User: How can a binder grip a surface where positively charged arginines and lysines lie among leucines, prolines and tyrosines? The target is small ribosomal subunit protein bS16 from Syntrophus aciditrophicus, and the design is a 94-residue minibinder.

Target: MAVKIRLARMGAKKKPFYRIVVSDSESPRDGRFLEIVGNYDPGKDPAEVNVKESRLLEWLSKGAKPTLTVSQLLQKKGIKVGA

Starting binder: SEEELEEKLEDLLEEAFKKVSLEDLEKAYKFAKENGLRDIFGSIFFAKIMIAPNEELIKFFLEIMKKYPPESEEEEKYKKRIEKILEKLEKAKQ

This is the structural model for those sequences.
Amino acid sequence: MAVKIRLARMGAKKKPFYRIVVSDSESPRDGRFLEIVGNYDPGKDPAEVNVKESRLLEWLSKGAKPTLTVSQLLQKKGIKVGA
Amino acid sequence: SEEELEEKLEDLLEEAFKKVSLEDLEKAYKFAKENGLRDIFGSIFFAKIMIAPNEELIKFFLEIMKKYPPESEEEEKYKKRIEKILEKLEKAKQ
Repeated sequence: MAVKIRLARMGAKKKPFYRIVVSDSESPRDGRFLEIVGNYDPGKDPAEVNVKESRLLEWLSKGAKPTLTVSQLLQKKGIKVGA
Repeated sequence: SEEELEEKLEDLLEEAFKKVSLEDLEKAYKFAKENGLRDIFGSIFFAKIMIAPNEELIKFFLEIMKKYPPESEEEEKYKKRIEKILEKLEKAKQ
């Protein structure tokens, strides 16, 4: 079972925002995520980033793999990802 | 489904960002065009580039917009936003 943490585009077509979601990359065609662990709105000034840090860190400790984009987002926010 | 197509587009863009690849970025753009996702391509690119600006990827995006000129207000909006990011990055190097 491969669990990953990714951005999922949400909202109106012309006003998108993003959720940081945990999903099972091996689950057949469900398309559903296991948990929402944050949100990201790049259209705001400054950009809005909210992270449920304790939930995210728990998923990471269980072996969930963030995408490159999520990894960069966490690094920008100063959230320490296990070393 | 529409969710599957958007997830596929996001996967293609993640690969293009990982490799910093014009070829992969153009592959992602063609996928978006073929599947009715052209208007969201720029928004996803913008979301990613705002997290971790990368001048090479920005230039690749603009090459693609030159080869495939914007056909909608949404595409033009994101082209202009990306042009402004490039201007800032180039000024920061001076």

Expert: It has to cover nonpolar surface while leaving charged groups with partners or access to water. The starting design approaches mainly through helices 1 and 3. All structures and outcomes here are computed predictions, with no binding measurements behind them.

User: Take binder Phe17 to Tyr with Ile40 to Val. Phe17, in helix 1, grazes target Leu68; Ile40, in helix 3, rests against target Arg9 and Lys13.

Expert: This mutant underperforms in silico. Tyr17 grazes target Leu68 and Gln72, Val40 keeps only Arg9, and binder Ile44 leaves that arginine. Lost packing may matter, but neither replacement is isolated.

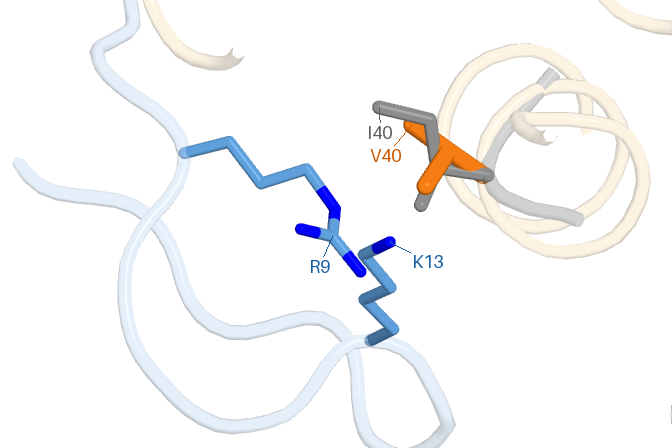
Ile40 to Val, with the old side chain gray, the new one orange, and target Arg9 and Lys13 blue. The close-ups each come from a single predicted structure, whose polar contacts are dashed; the description keeps to bonds found in a majority of the models.

User: What about Ile40 to Phe with Phe46 to Gly? Phe46, also in helix 3, lies against target Pro42.

Expert: The pair is expected to hurt. The binder sits differently, with Phe40 against target Leu7 and Tyr18, and Gly46 just reaching target Tyr40. Removing the ring at 46 may remove an anchor.

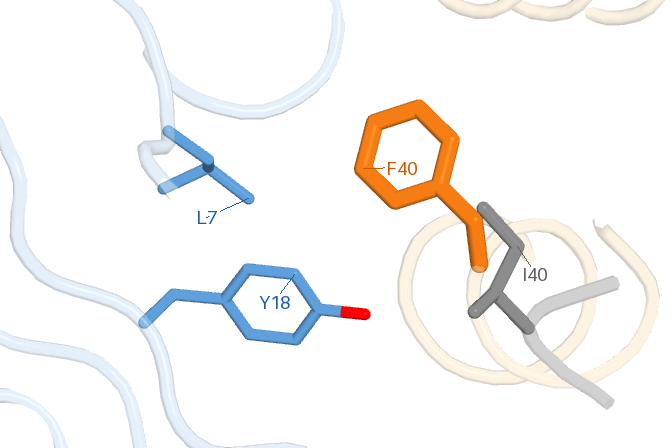
Ile40 to Phe near target Leu7 and Tyr18, with the old binder laid onto the new pose.

User: And Phe46 to Gly with Phe60 to Glu? Phe60, in helix 4, has no lasting target contact.

Expert: It underperforms the parent sequence in silico. Neither new residue holds the target, and binder Glu7 loses its salt bridge to target Arg6. Glycine cannot cover the proline and may loosen the helix.

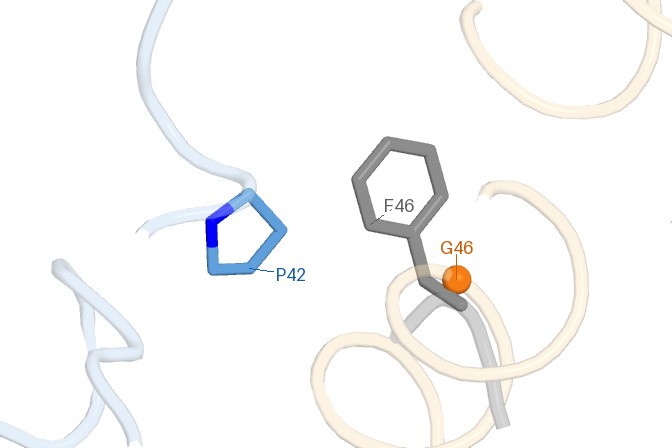
Phe46 to Gly beside target Pro42.

User: Consider Lys18 to Gln with Ile51 to Lys. Lys18 brushes target Leu68, while Ile51, in helix 3, nestles among target Tyr40, Gln72 and Leu73.

Expert: This is expected to hurt greatly. No reliable arrangement of the complex emerges. A charge probably suits that largely nonpolar patch poorly.

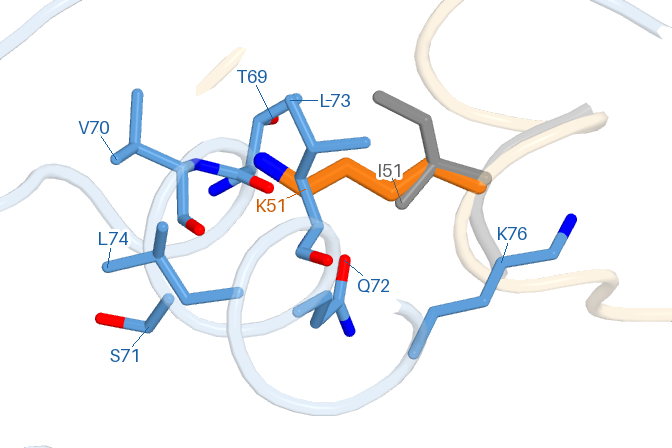
Ile51 to Lys, laid onto the earlier pose, near target Gln72, Leu73 and Lys76.

User: How about Glu6 to Gln with Ala52 to Glu? Glu6, in helix 1, forms a salt bridge with target Arg9; the loop residue Ala52 touches target Gln72.

Expert: In silico, the mutant underperforms. In a different pose, Gln6 skims target Leu7 and Glu52 finds no steady partner. Losing the charge pair may contribute.

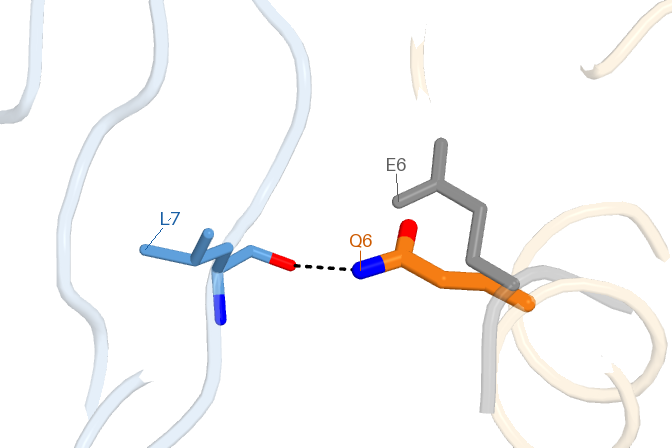
Glu6 to Gln near target Leu7, with the old binder laid onto the new pose.

User: What of Glu10 to Tyr with Ala47 to Leu? Glu10 pairs with target Arg6; Ala47 sits against target Tyr18 and makes a backbone hydrogen bond to target Tyr40.

Expert: It performs about equally in silico, so the parent sequence stays. The binder shifts, Tyr10 grazes target Leu7, and Leu47 meets target Tyr40 and Thr69. Gains, including a salt bridge to target Lys13, may offset packing lost by binder Ile44, Phe46 and Ile51.

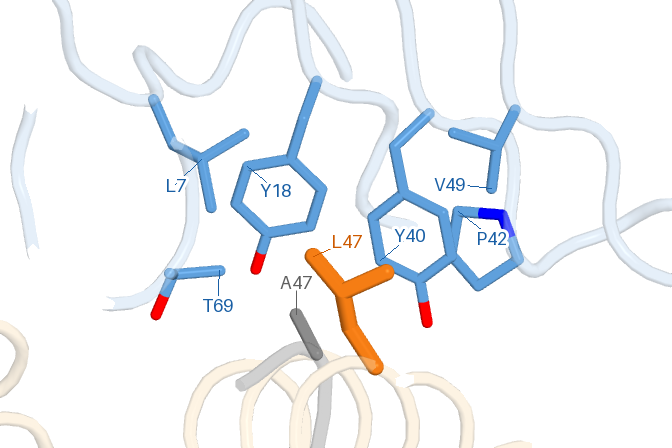
Ala47 to Leu among target Tyr18, Tyr40, Pro42 and Thr69.

User: Try Glu14 to Thr with Ile40 to Tyr. Glu14, in helix 1, hydrogen-bonds to target Thr69 and the Leu68 backbone.

Expert: These replacements are expected to hurt substantially. Thr14 hardly reaches target Thr69, while binder Tyr40 leans on target Arg9 and Lys14. Threonine is probably too short for glutamate's hydrogen bonds, though the tyrosine may share the blame.

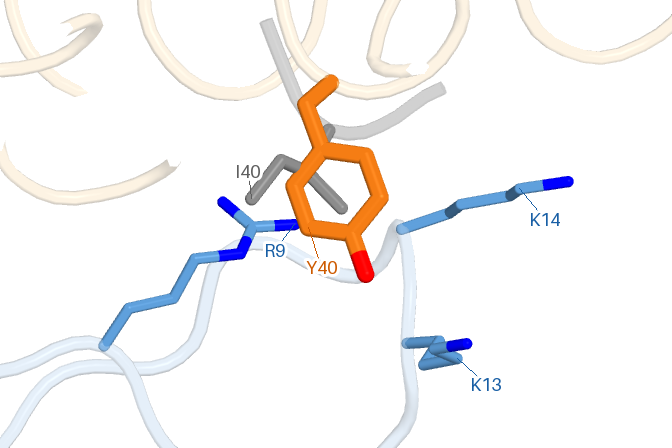
Ile40 to Tyr beside target Arg9, Lys13 and Lys14.

User: And Asp39 to Leu with Ile44 to Gln, both in helix 3? Asp39 skims target Lys13, and Ile44 rests on target Arg9.

Expert: Little change is expected, and neither is kept. Leu39 settles against target Lys13, while Gln44 only brushes target Tyr18, so one packing contact may simply replace another.

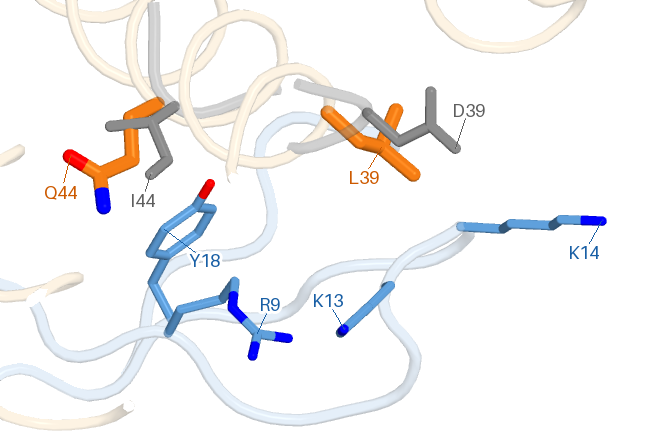
Asp39 to Leu and Ile44 to Gln near target Arg9, Lys13, Lys14 and Tyr18.

User: What about Glu4 to Pro with Ser43 to Gln? Glu4 has no steady target partner; Ser43, in helix 3, makes a backbone hydrogen bond to target Tyr18.

Expert: This mutant outperforms in silico and becomes the parent sequence. Gln43 keeps that bond, hydrogen-bonds to target Arg9 and the Lys13 backbone, and lies against target Pro16. Pro4 has no steady contact. Glutamine's longer reach is the likelier explanation, although it is not tested alone.

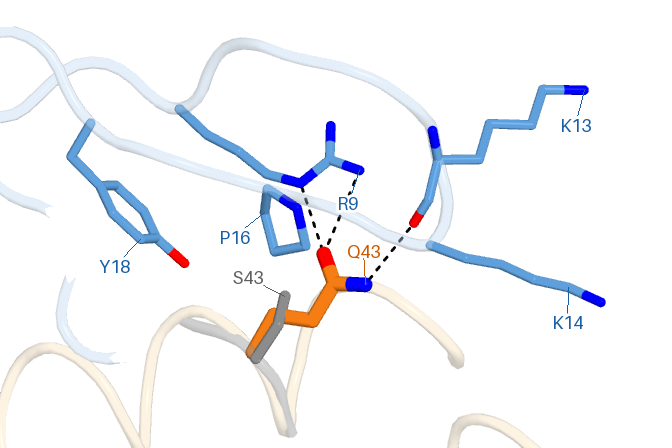
Ser43 to Gln among target Arg9, Lys13, Pro16 and Tyr18.

User: Take Glu10 to Ser with Phe46 to Trp. Glu10 now just grazes target Leu7, and Phe46 still covers target Pro42.

Expert: The pair is expected to help, and both carry forward. Ser10 makes no lasting contact, while Trp46 spans target Pro42 and Gly43. The broader ring plausibly covers more of that loop, though serine may contribute too.

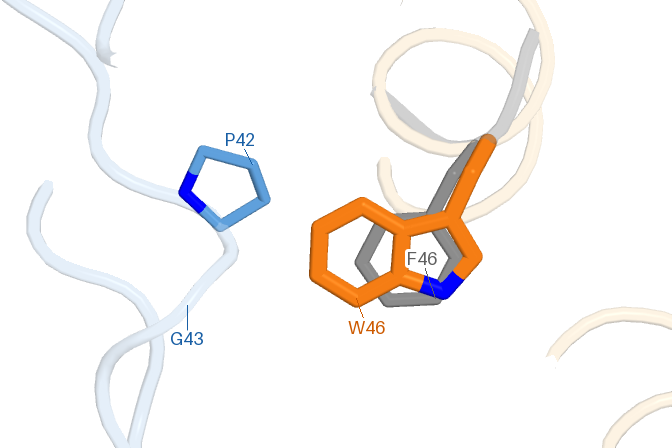
Phe46 to Trp beside target Pro42 and Gly43.

User: How about Glu7 to Asp with Lys48 to Leu? Glu7 lies along target Arg6 in a salt bridge; Lys48, in helix 3, hydrogen-bonds to target Thr69.

Expert: It underperforms in silico. Asp7 keeps the bridge and touches target Arg29, but Leu48 meets the threonine without a hydrogen bond. Binder Glu14 and Gln43 also lose hydrogen bonds, suggesting a disturbed polar network.

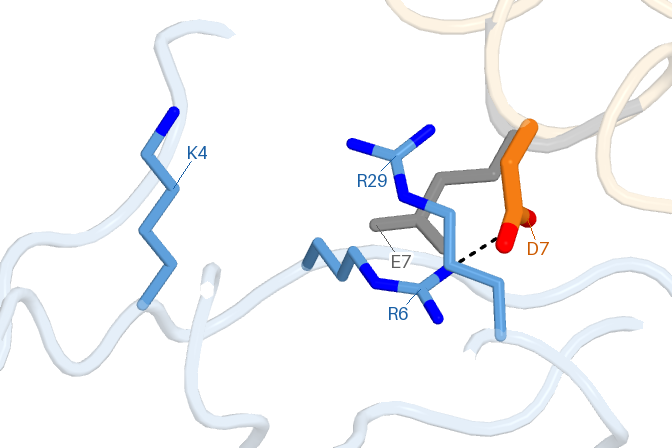
Glu7 to Asp near target Lys4, Arg6 and Arg29.

User: And Asp11 to Glu with Ile51 to Lys? Asp11 pairs with target Lys4, and Ile51 still contacts target Tyr40, Gln72 and Leu73.

Expert: The mutant underperforms by a wide margin in silico. The binder cannot be placed with confidence. Both mutants with Lys51 behave this way, which casts suspicion on that replacement.

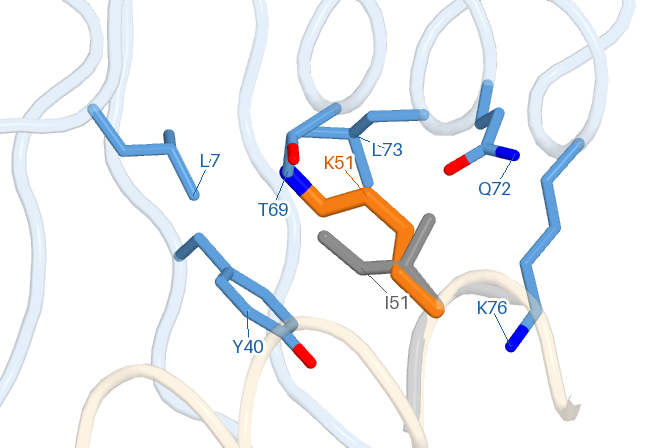
Ile51 to Lys, laid onto the earlier pose, near target Tyr40, Gln72 and Leu73.

User: What about taking that same Ile51 to Tyr, with Ser1 to Arg? Ser1 has no regular target contact.

Expert: That is expected to hurt severely. The placement is again uncertain. Tyrosine is uncharged, so size and shape may also matter at 51.

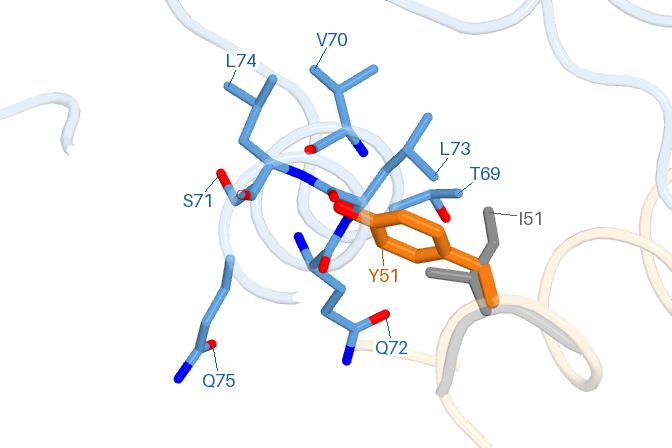
Ile51 to Tyr, laid onto the earlier pose, near target Thr69, Gln72 and Leu73.

User: Consider Glu7 to Trp with Tyr78 to Phe. Glu7 pairs with target Arg6; Tyr78, in helix 5, brushes target Pro16.

Expert: In silico it underperforms badly. There is no dependable pose to read contacts from, but tryptophan cannot supply the charge pairing, which may be the cost.

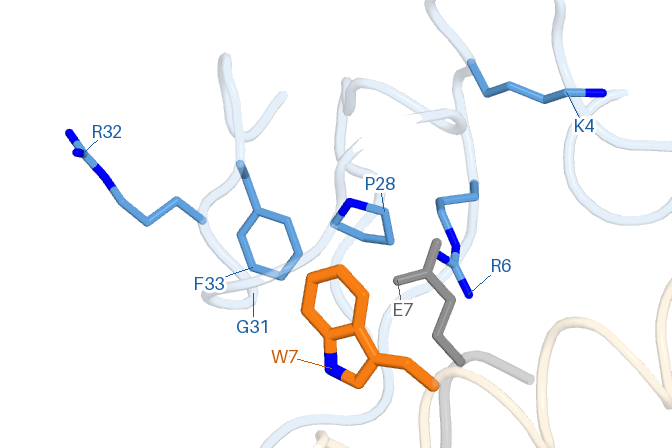
Glu7 to Trp near target Lys4, Arg6 and Phe33.

User: And Trp46 to Gly with Ala47 to Ile? Trp46 covers target Pro42 and Gly43; Ala47 contacts target Tyr18 and Tyr40.

Expert: Together they are expected to hurt a great deal. Ile47 touches target Tyr18, Tyr40 and Pro42, but Gly46 holds nothing, and binder Gln43 loses its backbone hydrogen bond. Extra bulk next door apparently cannot replace the ring.

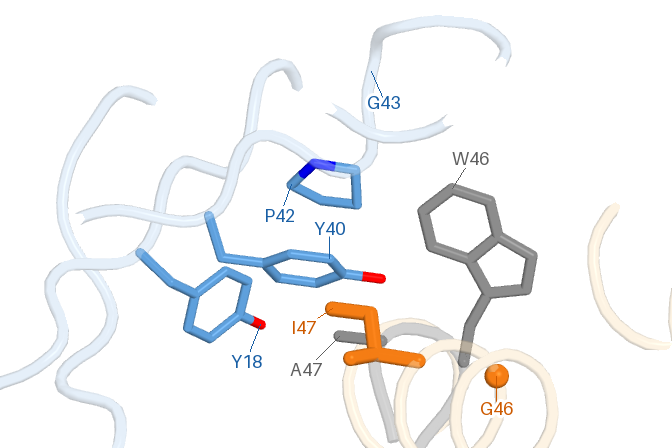
Trp46 to Gly and Ala47 to Ile near target Tyr18, Tyr40, Pro42 and Gly43.

User: What of Lys18 to Glu with Ile40 to Val? Lys18, in helix 1, grazes target Leu68, and Ile40 rests on target Arg9.

Expert: This mutant outperforms the parent sequence in silico and takes its place. Glu18 settles against the leucine and Val40 keeps the arginine, though binder Trp46 leaves target Gly43. Glutamate may suit this basic target better than lysine. Val40 also appears in an underperforming mutant, so its own effect is unclear.

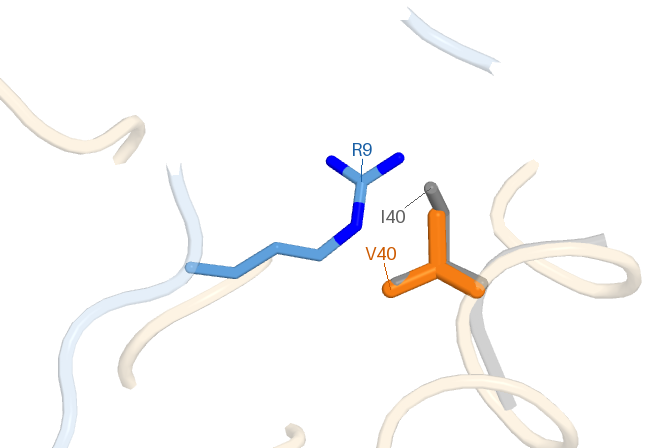
Ile40 to Val beside target Arg9.

User: Try Ile44 to Tyr with Ile51 to Glu. Here Ile44 touches target Arg9, and Ile51 target Tyr40, Gln72 and Leu73.

Expert: It underperforms heavily in silico. The binder shifts, with Tyr44 contacting target Leu7 and Tyr18. Glu51 meets target Gln72, Leu73 and Lys76 but leaves Tyr40, and binder Lys48 and Met50 lose hydrogen bonds. Burying a carboxylate there is probably costly.

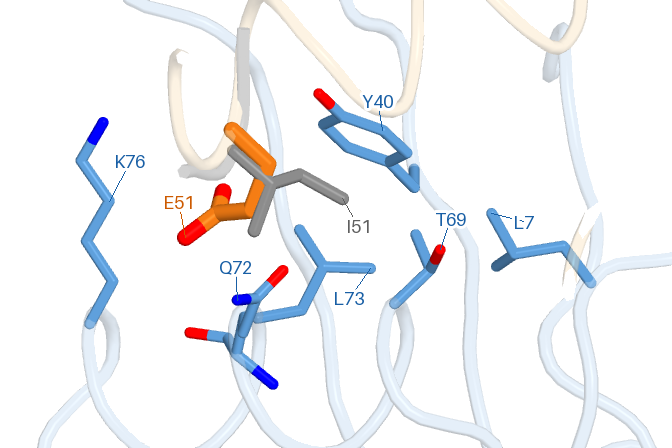
Ile51 to Glu among target Tyr40, Gln72, Leu73 and Lys76.

User: How about Phe17 to Glu with Lys48 to Tyr? Phe17 skims target Leu68, and Lys48 hydrogen-bonds to target Thr69.

Expert: The pair is expected to hurt greatly. Glu17 takes over the hydrogen bond, and Tyr48 presses on target Leu7 and Thr69. The binder shifts: its Glu7 loses target Arg6, and its Asp11 trades target Lys4 for Arg6. The bulky ring may push the interface out of register.

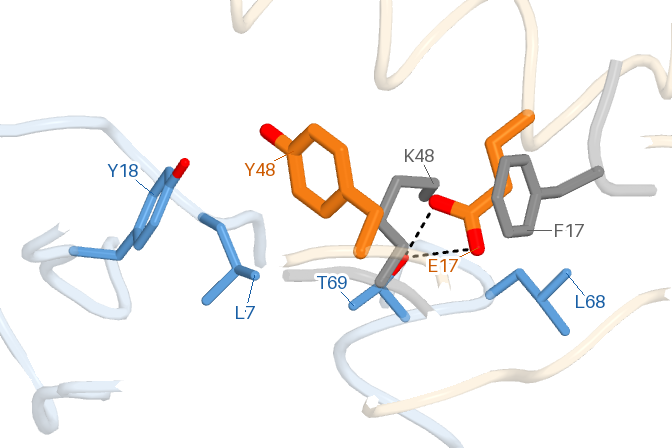
Phe17 to Glu and Lys48 to Tyr near target Leu7, Tyr18, Leu68 and Thr69.

User: Which design comes out best overall?

Expert: The one carrying Glu4 to Pro, Glu10 to Ser, Lys18 to Glu, Ile40 to Val, Ser43 to Gln and Phe46 to Trp. It far outperforms the start in silico, with a confidently predicted interface.

Final binder: SEEPLEEKLSDLLEEAFEKVSLEDLEKAYKFAKENGLRDVFGQIFWAKIMIAPNEELIKFFLEIMKKYPPESEEEEKYKKRIEKILEKLEKAKQ

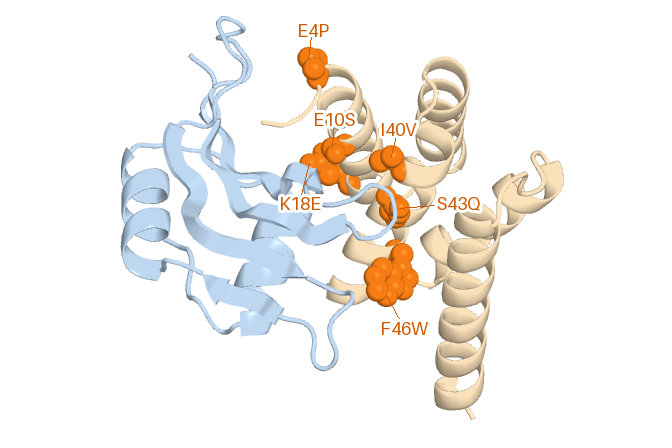
The final complex, with the target pale blue, the binder pale orange, and side chains that differ from the start as orange spheres.

User: So what does this target want from a binder?

Expert: Replacements come in pairs, so individual preferences are inferred. On binder helix 1, the predictions favor acidic side chains: Glu6, Glu7 and Asp11, with nearby Glu2, face target Lys4, Arg6 and Arg9, while binder Glu14 and Glu18 meet the target around Leu68 and Thr69.

On binder helix 3, they favor a compact aliphatic residue at 40 against target Arg9, glutamine at 43 for hydrogen bonds, and a broad aromatic ring at 46 over target Pro42. Lysine at 48 supplies a hydrogen bond to target Thr69, and isoleucine at 51 fits among target Tyr40, Gln72 and Leu73. Binder positions 10, 39 and 44 look more forgiving.

The predictions disfavor mutants with a charge or tyrosine at 51, glycine at 46, aromatics at 40, leucine or tyrosine at 48, or loss of the acid at 6, 7 or 14.